# Side-chain replacements in a nanobody directed at a bacterial GTP-binding protein

The starting design was a 126-residue nanobody, numbered here sequentially, set against a largely helical surface of a bacterial GTP-binding protein, possibly a single domain of it.

Target sequence: MFGESHDLLHEFPEHKERIHQLKMENHHFARLFTQYDELEHEIHRIQQGIETPSDETVENLKKQRLYLKDQLLAMINQH

Starting nanobody: QVQLQESGGGLVMTGGSLRLSCAVSGRTEDLYLVAWFRQAPGKEREFVSGMFWTGGPTYSADSVKDRFTISRDKTKNTVYLQMNSLKPEDTAVYYCAAREAGRGARRVLPADYQYWGQGTQVTVSS

Predicted starting complex, target first:
Amino acid sequence: MFGESHDLLHEFPEHKERIHQLKMENHHFARLFTQYDELEHEIHRIQQGIETPSDETVENLKKQRLYLKDQLLAMINQH
Amino acid sequence: QVQLQESGGGLVMTGGSLRLSCAVSGRTEDLYLVAWFRQAPGKEREFVSGMFWTGGPTYSADSVKDRFTISRDKTKNTVYLQMNSLKPEDTAVYYCAAREAGRGARRVLPADYQYWGQGTQVTVSS
């Protein structure tokens, strides 16, 4: 169900400890995580019908979410 | 601290074009969104066009969508607003604004933007 503000931790529970460590130790990771979280909440509000931007806007938001997710996962998988 | 400075405003005839510039300086690594707003006399400040600071897709108000284009030159930290097919109703003070993430705000609300330029006047005459 949409509405979970958790998506990265929820999707990748095996990385939970790594994600918490990175958020505390890496300012760049923390910034990107905050950006991802804000964007995820925005998309969720749209999907619930609370906000109704154009289809083009929604598609652009989803593309940015994927970009941020890829950046975050790359850092999670890094040694 | 981030500083924004607009330039490029002026007087233009209906149907003409202008390009506004917004020089962005300071600690820009935390920026999330950058946008143009405008305020016509007697009206509230309204969203015009915006983009993610890191680049990628842009977003514009329906009233300007096919006429105005926001862009950014990453090498100069300069944000532009290309305004084509100008109409008298586009007359306003145009503001550049920027914000960081984590405020839970909507991208089109002036109150949610942290950093603002001083504004540049655009006047479109018949």
């Amino acid at each position: 169900m949409f509405g979970e503000s958790h998506d990265l931790l929820h999707e990748f529970p095996e990385h939970k400890e790594r994600i918490h460590q990175l958020k505390m130790e890496n300012h760049h990771f923390a910034r990107l995580f905050t950006q991802y979280d804000e964007l995820e909440h925005e998309i969720h509000r749209i999907q619930q019908g609370i906000e109704t931007p154009s289809d083009e806007t929604v598609e652009n938001l989803k593309k940015q979410r994927l970009y941020l997710k890829d950046q975050l996962l790359a850092m999670i998988n890094q040694h | 601290q981030v500083q924004l400075q607009e330039s490029g405003g002026g007087l233009v005839m209906t149907g003409g074009s202008l390009r506004l510039s917004c020089a962005v300086s300071g600690r820009t690594e935390d920026l999330y969104l950058v946008a143009w707003f405008r305020q016509a006399p007697g009206k509230e400040r309204e969203f015009v066009s915006g983009m993610f600071w890191t680049g990628g897709p842009t977003y514009s108000a329906d009233s300007v969508k096919d006429r105005f284009t926001i862009s950014r030159d990453k090498t100069k930290n300069t944000v532009y607003l290309q305004m084509n097919s100008l109409k008298p109703e586009d007359t306003a003070v145009y503001y550049c604004a920027a914000r960081e993430a984590g405020r839970g705000a909507r991208r089109v609300l002036p109150a949610d933007y942290q950093y603002w330029g001083q504004g540049t006047q655009v006047t479109v005459s018949s």

The binder's CDR1 lay against target Arg31, Gln35 and Glu38, and its CDR2 against target Thr57, Asn60, Leu61 and Gln64. CDR3 presented arginines to target Glu38, Glu42 and Glu51. All structures and effects on binding were computed, and none was measured.

## 1. Position 52

The first trial put tyrosine in place of Phe52, a CDR2 residue that packed on target Leu61 and Gln64. The predicted affinity fell. No reliable pose emerged, but the added hydroxyl may have been poorly tolerated in a partly nonpolar site.

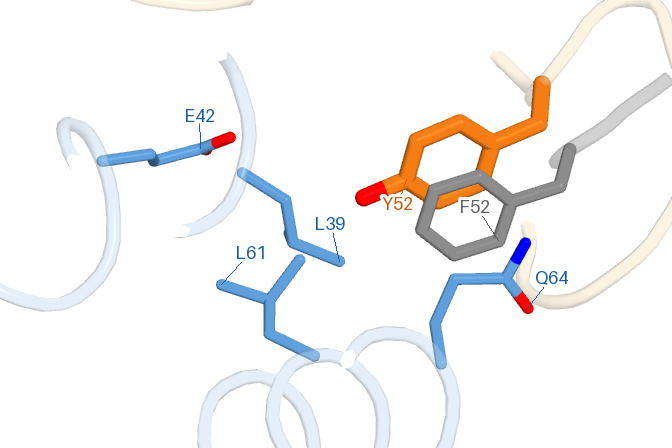
Tyrosine in place of binder Phe52 near target Leu39, Glu42, Leu61 and Gln64, with the old side chain gray, the new one orange and target residues blue. Only one of the repeated predictions is pictured each time, with dashes for its possible hydrogen bonds; the discussion ignores those that don't recur across predictions.

## 2. Position 101

Serine was tried in place of CDR3's Ala101, which rested on target Thr34 and Gln35. Computed affinity turned out lower, and the binder's placement was uncertain. This close contact possibly suited a methyl group better than a polar one.

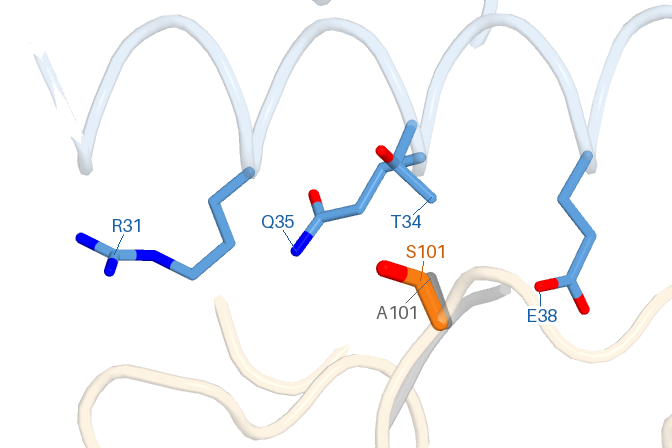
Serine in place of binder Ala101, with target Thr34, Gln35 and Glu38.

## 3. Position 31

Tyrosine went in place of Leu31, which grazed target Gln35 from CDR1. In this variant the modelled interaction was weakened. Without a dependable pose, the cause remained unclear.

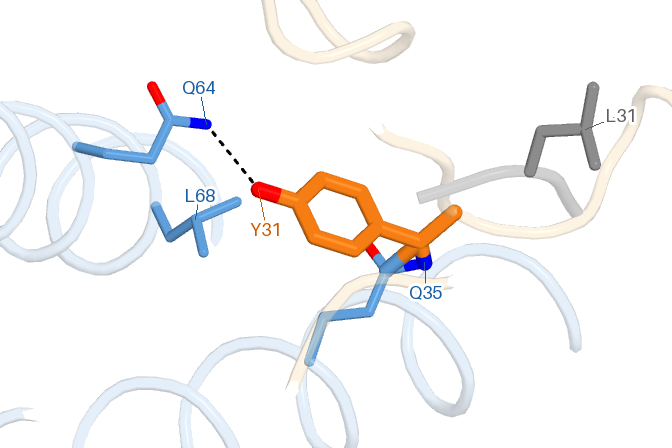
Tyrosine in place of binder Leu31, with target Gln35, Gln64 and Leu68.

## 4. Position 54

Isoleucine was introduced in place of CDR2's Thr54, which only brushed target Gln64. The binder was predicted to hold the target more firmly, and the replacement was carried forward. Ile54 packed on target Tyr67 and Leu68, while binder Leu31 and Gly55 gained backbone hydrogen bonds to target Gln35 and Gln64, respectively. The larger, nonpolar side chain probably covered a hydrophobic patch that threonine had left unused.

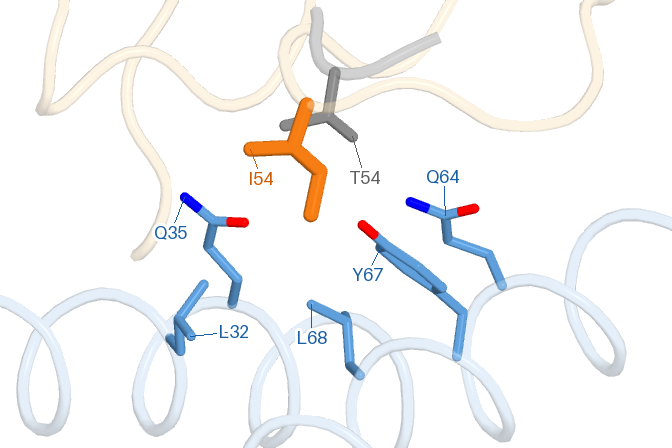
Isoleucine in place of binder Thr54, with target Gln64, Tyr67 and Leu68.

## 5. Position 32

Phenylalanine in place of CDR1's Tyr32 removed the hydroxyl from a ring lying on target Gln35 and Glu38. This weakened predicted binding. The packing persisted, and binder framework residue Lys65 gained a salt bridge to target Glu56, so the contacts did not explain the loss.

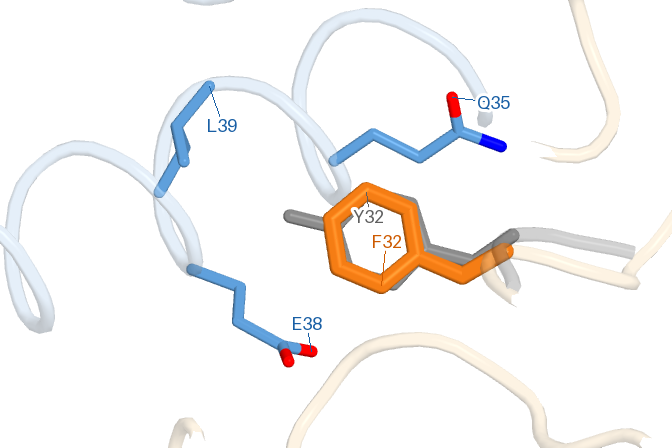
Phenylalanine in place of binder Tyr32, with target Gln35, Glu38 and Leu39.

## 6. Position 105

Histidine was tested in place of Ala105, a CDR3 residue in faint contact with target Glu38 and Arg45. Computed affinity stayed about where it was, and alanine was retained. His105 merely skimmed target Arg45, suggesting that its bulk found little to engage.

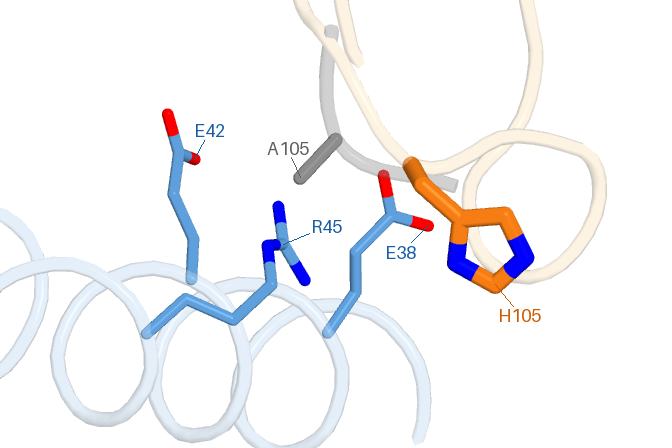
Histidine in place of binder Ala105, with target Glu38, Glu42 and Arg45.

## 7. Position 107

Valine in place of Arg107 removed CDR3's salt-bridge partner for target Glu42. Predicted affinity turned out lower, with no trustworthy pose. A short, uncharged side chain presumably could not satisfy the glutamate.

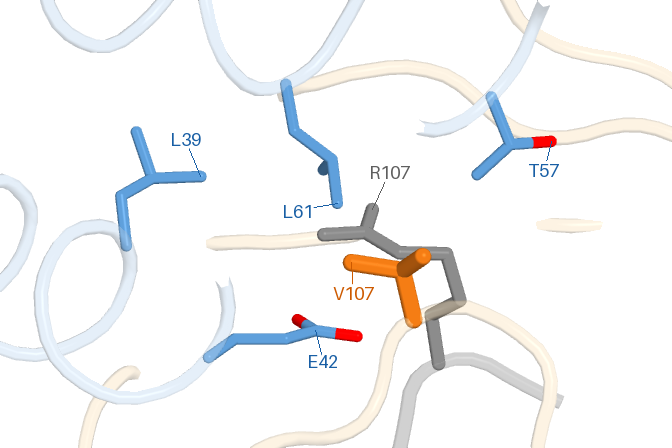
Valine in place of binder Arg107, with target Leu39, Glu42 and Leu61.

## 8. Positions 31 and 52

This trial combined isoleucine in place of Leu31, whose backbone bonded to target Gln35, with glycine in place of Phe52, then packed on target Leu39 and Gln64. The modelled interaction was greatly weakened, and the pose was unresolved. Deleting the ring could have left a cavity, although neither replacement was tested alone.

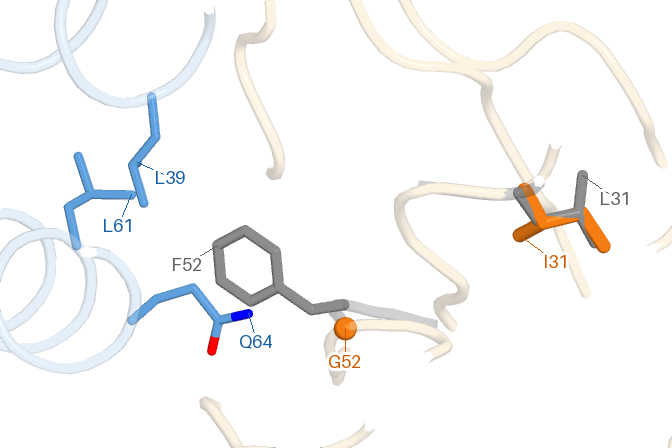
Isoleucine in place of binder Leu31 and glycine in place of Phe52, with target Leu39, Leu61 and Gln64.

## 9. Position 57

Leucine went in place of CDR2's Pro57, which sat on target Asn60. The binder was expected to hold the target about as firmly, and proline stayed. Leu57 reached target Lys63 and Gln64, and the backbone bond to Gln64 passed from binder Gly55 to Ile54. Contacts seemed mostly to have been exchanged.

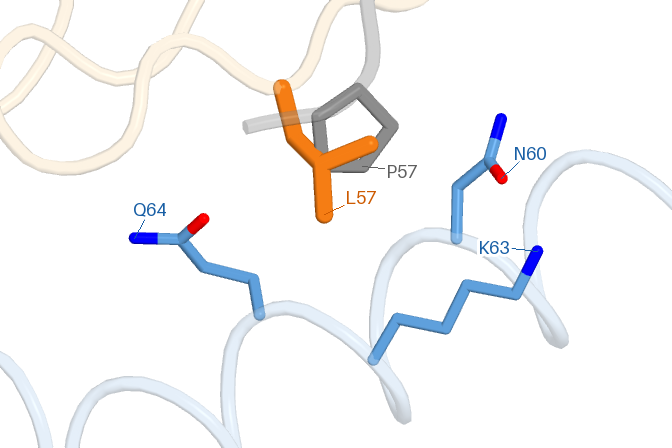
Leucine in place of binder Pro57, with target Asn60, Lys63 and Gln64.

## 10. Position 55

Threonine was put in place of Gly55, whose backbone bonded to target Gln64 from CDR2. The replacement weakened computed binding. Thr55 hydrogen-bonded to target Gln64 and packed on it and Tyr67, but binder Ile54 lost Tyr67, and CDR1 lost contacts with target Arg31 and Gln35. The added side chain may have displaced more useful interactions.

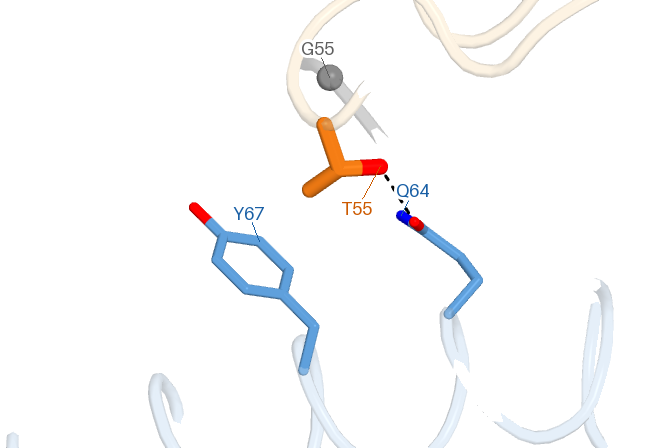
Threonine in place of binder Gly55, with target Gln64 and Tyr67.

## 11. Positions 58 and 107

Serine in place of Thr58, which scarcely met target Asn60, was paired with alanine in place of Arg107, the partner of target Glu42. Predicted affinity fell, and the complex could not be modelled with confidence. Losing the salt bridge was a plausible cause, as with valine, though serine might have contributed.

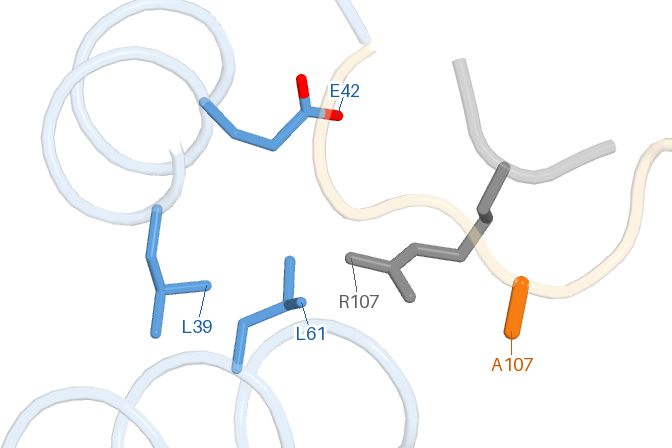
Alanine in place of binder Arg107, with target Leu39, Glu42 and Leu61.

## 12. Positions 104 and 105

CDR3 received glutamate in place of Gly104, which had no stable target contact, and glycine in place of Ala105, which grazed target Glu38 and Arg45. Computed affinity turned out higher, and both entered the best design so far. Glu104 formed a salt bridge with target Arg45 and packed on and hydrogen-bonded to His41, while Gly105 remained peripheral. These gains may have outweighed repulsion from target Asp37 and Glu38, but neither replacement could be credited alone.

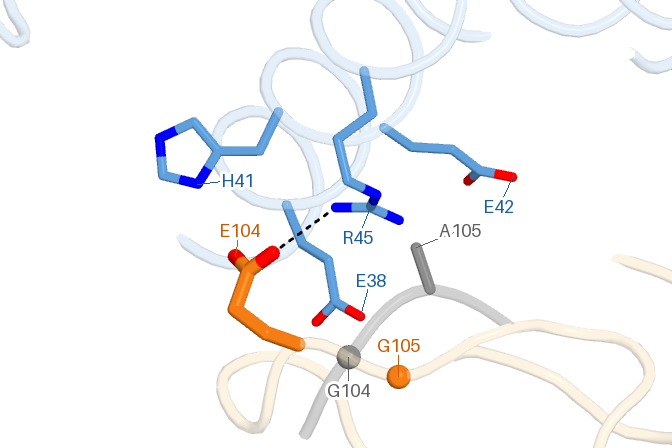
Glutamate in place of binder Gly104 and glycine in place of Ala105, with target Glu38, His41 and Arg45.

## 13. Position 54

Serine was tried in place of Ile54, which packed on target Tyr67. The predicted interaction was weakened. Ser54 only brushed target Gln64, which also lost its contacts with binder Gly55 and Pro57. Like threonine, serine was probably too small and polar for the patch.

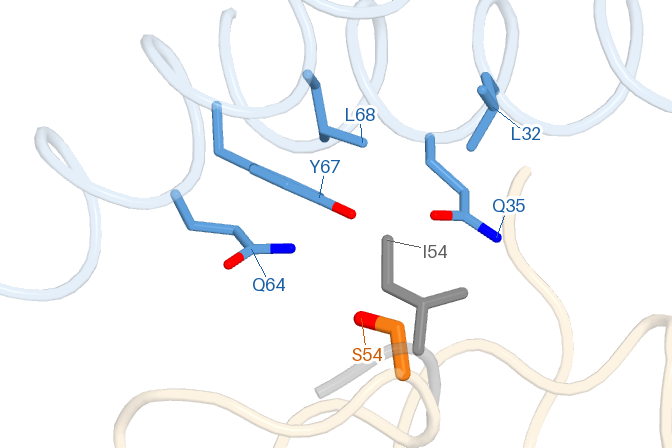
Serine in place of binder Ile54, with target Gln64, Tyr67 and Leu68.

## 14. Position 57

Tyrosine went in place of Pro57, by then resting on target Asn60 and Gln64. The modelled binder held the target more firmly and became the best design so far.

Tyr57 packed on target Lys63 and Gln64, and binder Thr58 gained a backbone bond to target Asn60. Binder Ile54 left target Tyr67 for Leu32 and took over Gly55's bond to Gln64, while binder Glu104 lost its bond to target His41. Leucine had reached Lys63 and Gln64 without benefit in an earlier design, so a broad ring may have covered their long side chains better.

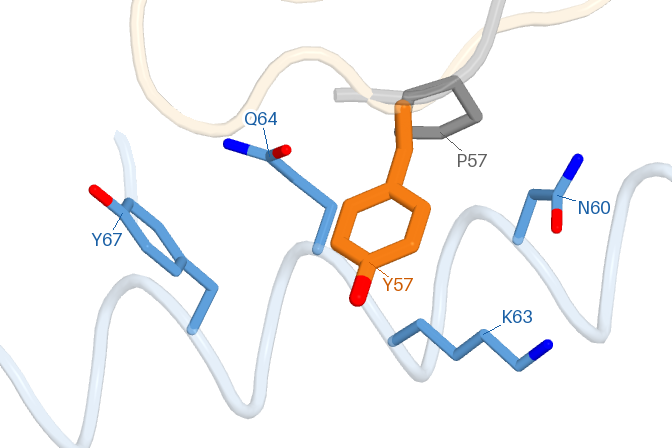
Tyrosine in place of binder Pro57, with target Asn60, Lys63 and Gln64.

## 15. Position 99

Phenylalanine was placed in CDR3 in place of Arg99, which formed a salt bridge with target Glu38. This severely weakened predicted binding. Phe99 found no lasting contact, and CDR1 lost interactions with target Arg31, Gln35 and Glu38. The charge pair apparently helped to seat the neighbouring loop as well.

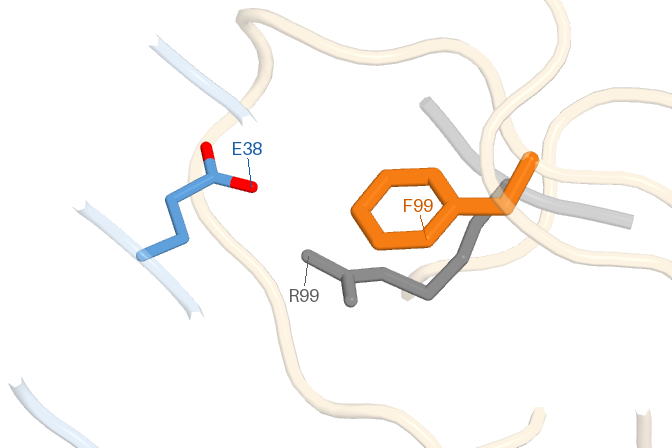
Phenylalanine in place of binder Arg99, with target Glu38.

## 16. Position 32

Leucine was tested in place of Tyr32, which lay across target Gln35 and Glu38. Computed affinity fell sharply. Leu32 reached only Gln35. Together with the smaller loss for phenylalanine, this suggested that both ring and hydroxyl mattered.

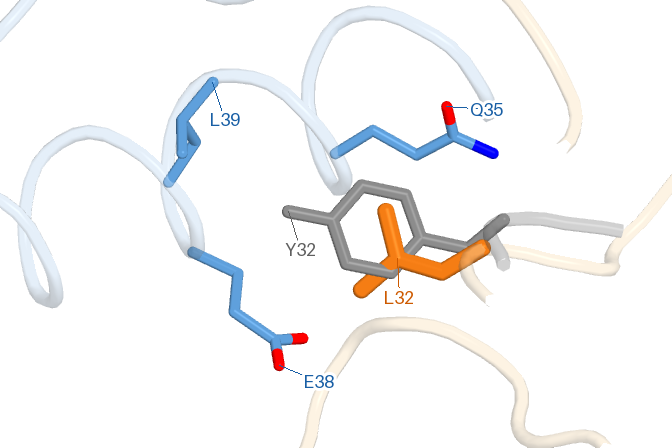
Leucine in place of binder Tyr32, with target Gln35, Glu38 and Leu39.

## 17. Position 30

Glutamate in place of Asp30 lengthened the CDR1 side chain that packed and formed a salt bridge with target Arg31. Predicted affinity was essentially unchanged, and aspartate was kept. The bridge survived without the packing, suggesting that charge mattered more than length. Binder Glu104 also regained bonds to target His41 and Arg45.

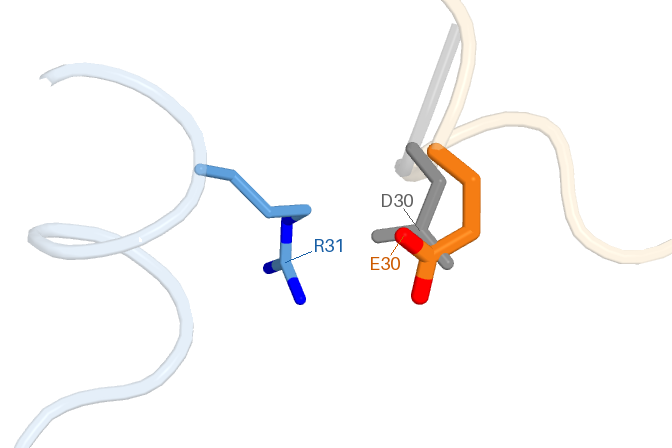
Glutamate in place of binder Asp30, with target Arg31.

## 18. Positions 32 and 103

Tryptophan in place of Tyr32, which packed on target Gln35 and Glu38, accompanied lysine in place of CDR3's Arg103, then hardly touching Glu38. The modelled interaction was weakened. Trp32 hydrogen-bonded to target Glu38 and packed on Gln35, Leu39 and Leu68, while Lys103 stayed marginal. Binder Glu29 and Ile54 lost their packing on target Arg31 and Leu32, respectively. The larger ring may have crowded the interface, but its effect was not isolated.

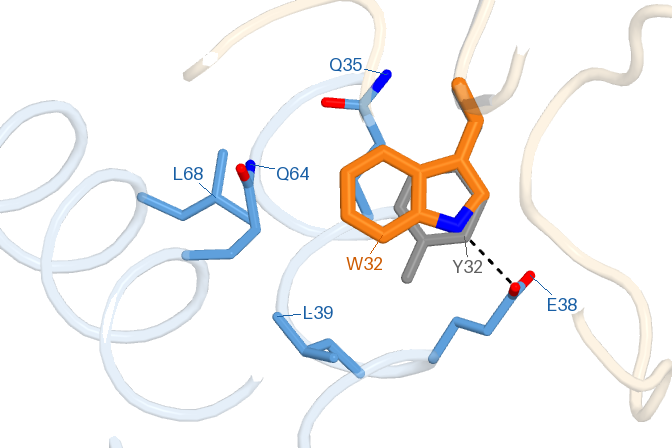
Tryptophan in place of binder Tyr32, with target Gln35, Glu38, Leu39 and Leu68.

## What the predictions favor

The best design overall came from trial 14 and carried Ile54, Tyr57, Glu104 and Gly105. Its interface was modelled with confidence, and its predicted binding was far better than at the start.

Final nanobody: QVQLQESGGGLVMTGGSLRLSCAVSGRTEDLYLVAWFRQAPGKEREFVSGMFWIGGYTYSADSVKDRFTISRDKTKNTVYLQMNSLKPEDTAVYYCAAREAGREGRRVLPADYQYWGQGTQVTVSS

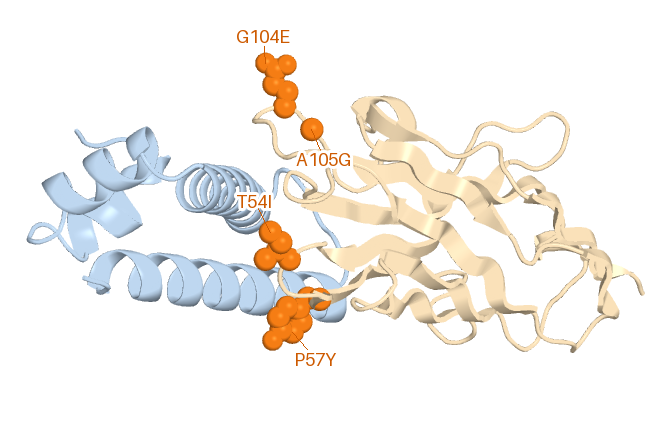
The final complex, with the target pale blue, the binder pale orange and side chains differing from the start as orange spheres.

The predictions favored arginines at binder positions 99 and 107, paired with target Glu38 and Glu42, and either acidic residue at 30, facing target Arg31. Binder Arg106 and Lys65 also paired with target Glu51 and Glu56 but were never varied. Binder Glu104 and Gly105 were favored only as a pair, and the glutamate's contacts came and went.

Packing was best served by binder Tyr32 on target Gln35 and Glu38, Phe52 on target Leu39, Leu61 and Gln64, nonpolar Ile54 near target Leu32 and Tyr67, and aromatic Tyr57 on target Lys63 and Gln64. The predictions argued against removing the charge at binder positions 99 or 107, replacing Tyr32, adding a hydroxyl at 52 or 101, placing a small polar residue at 54, or enlarging Leu31 or Gly55.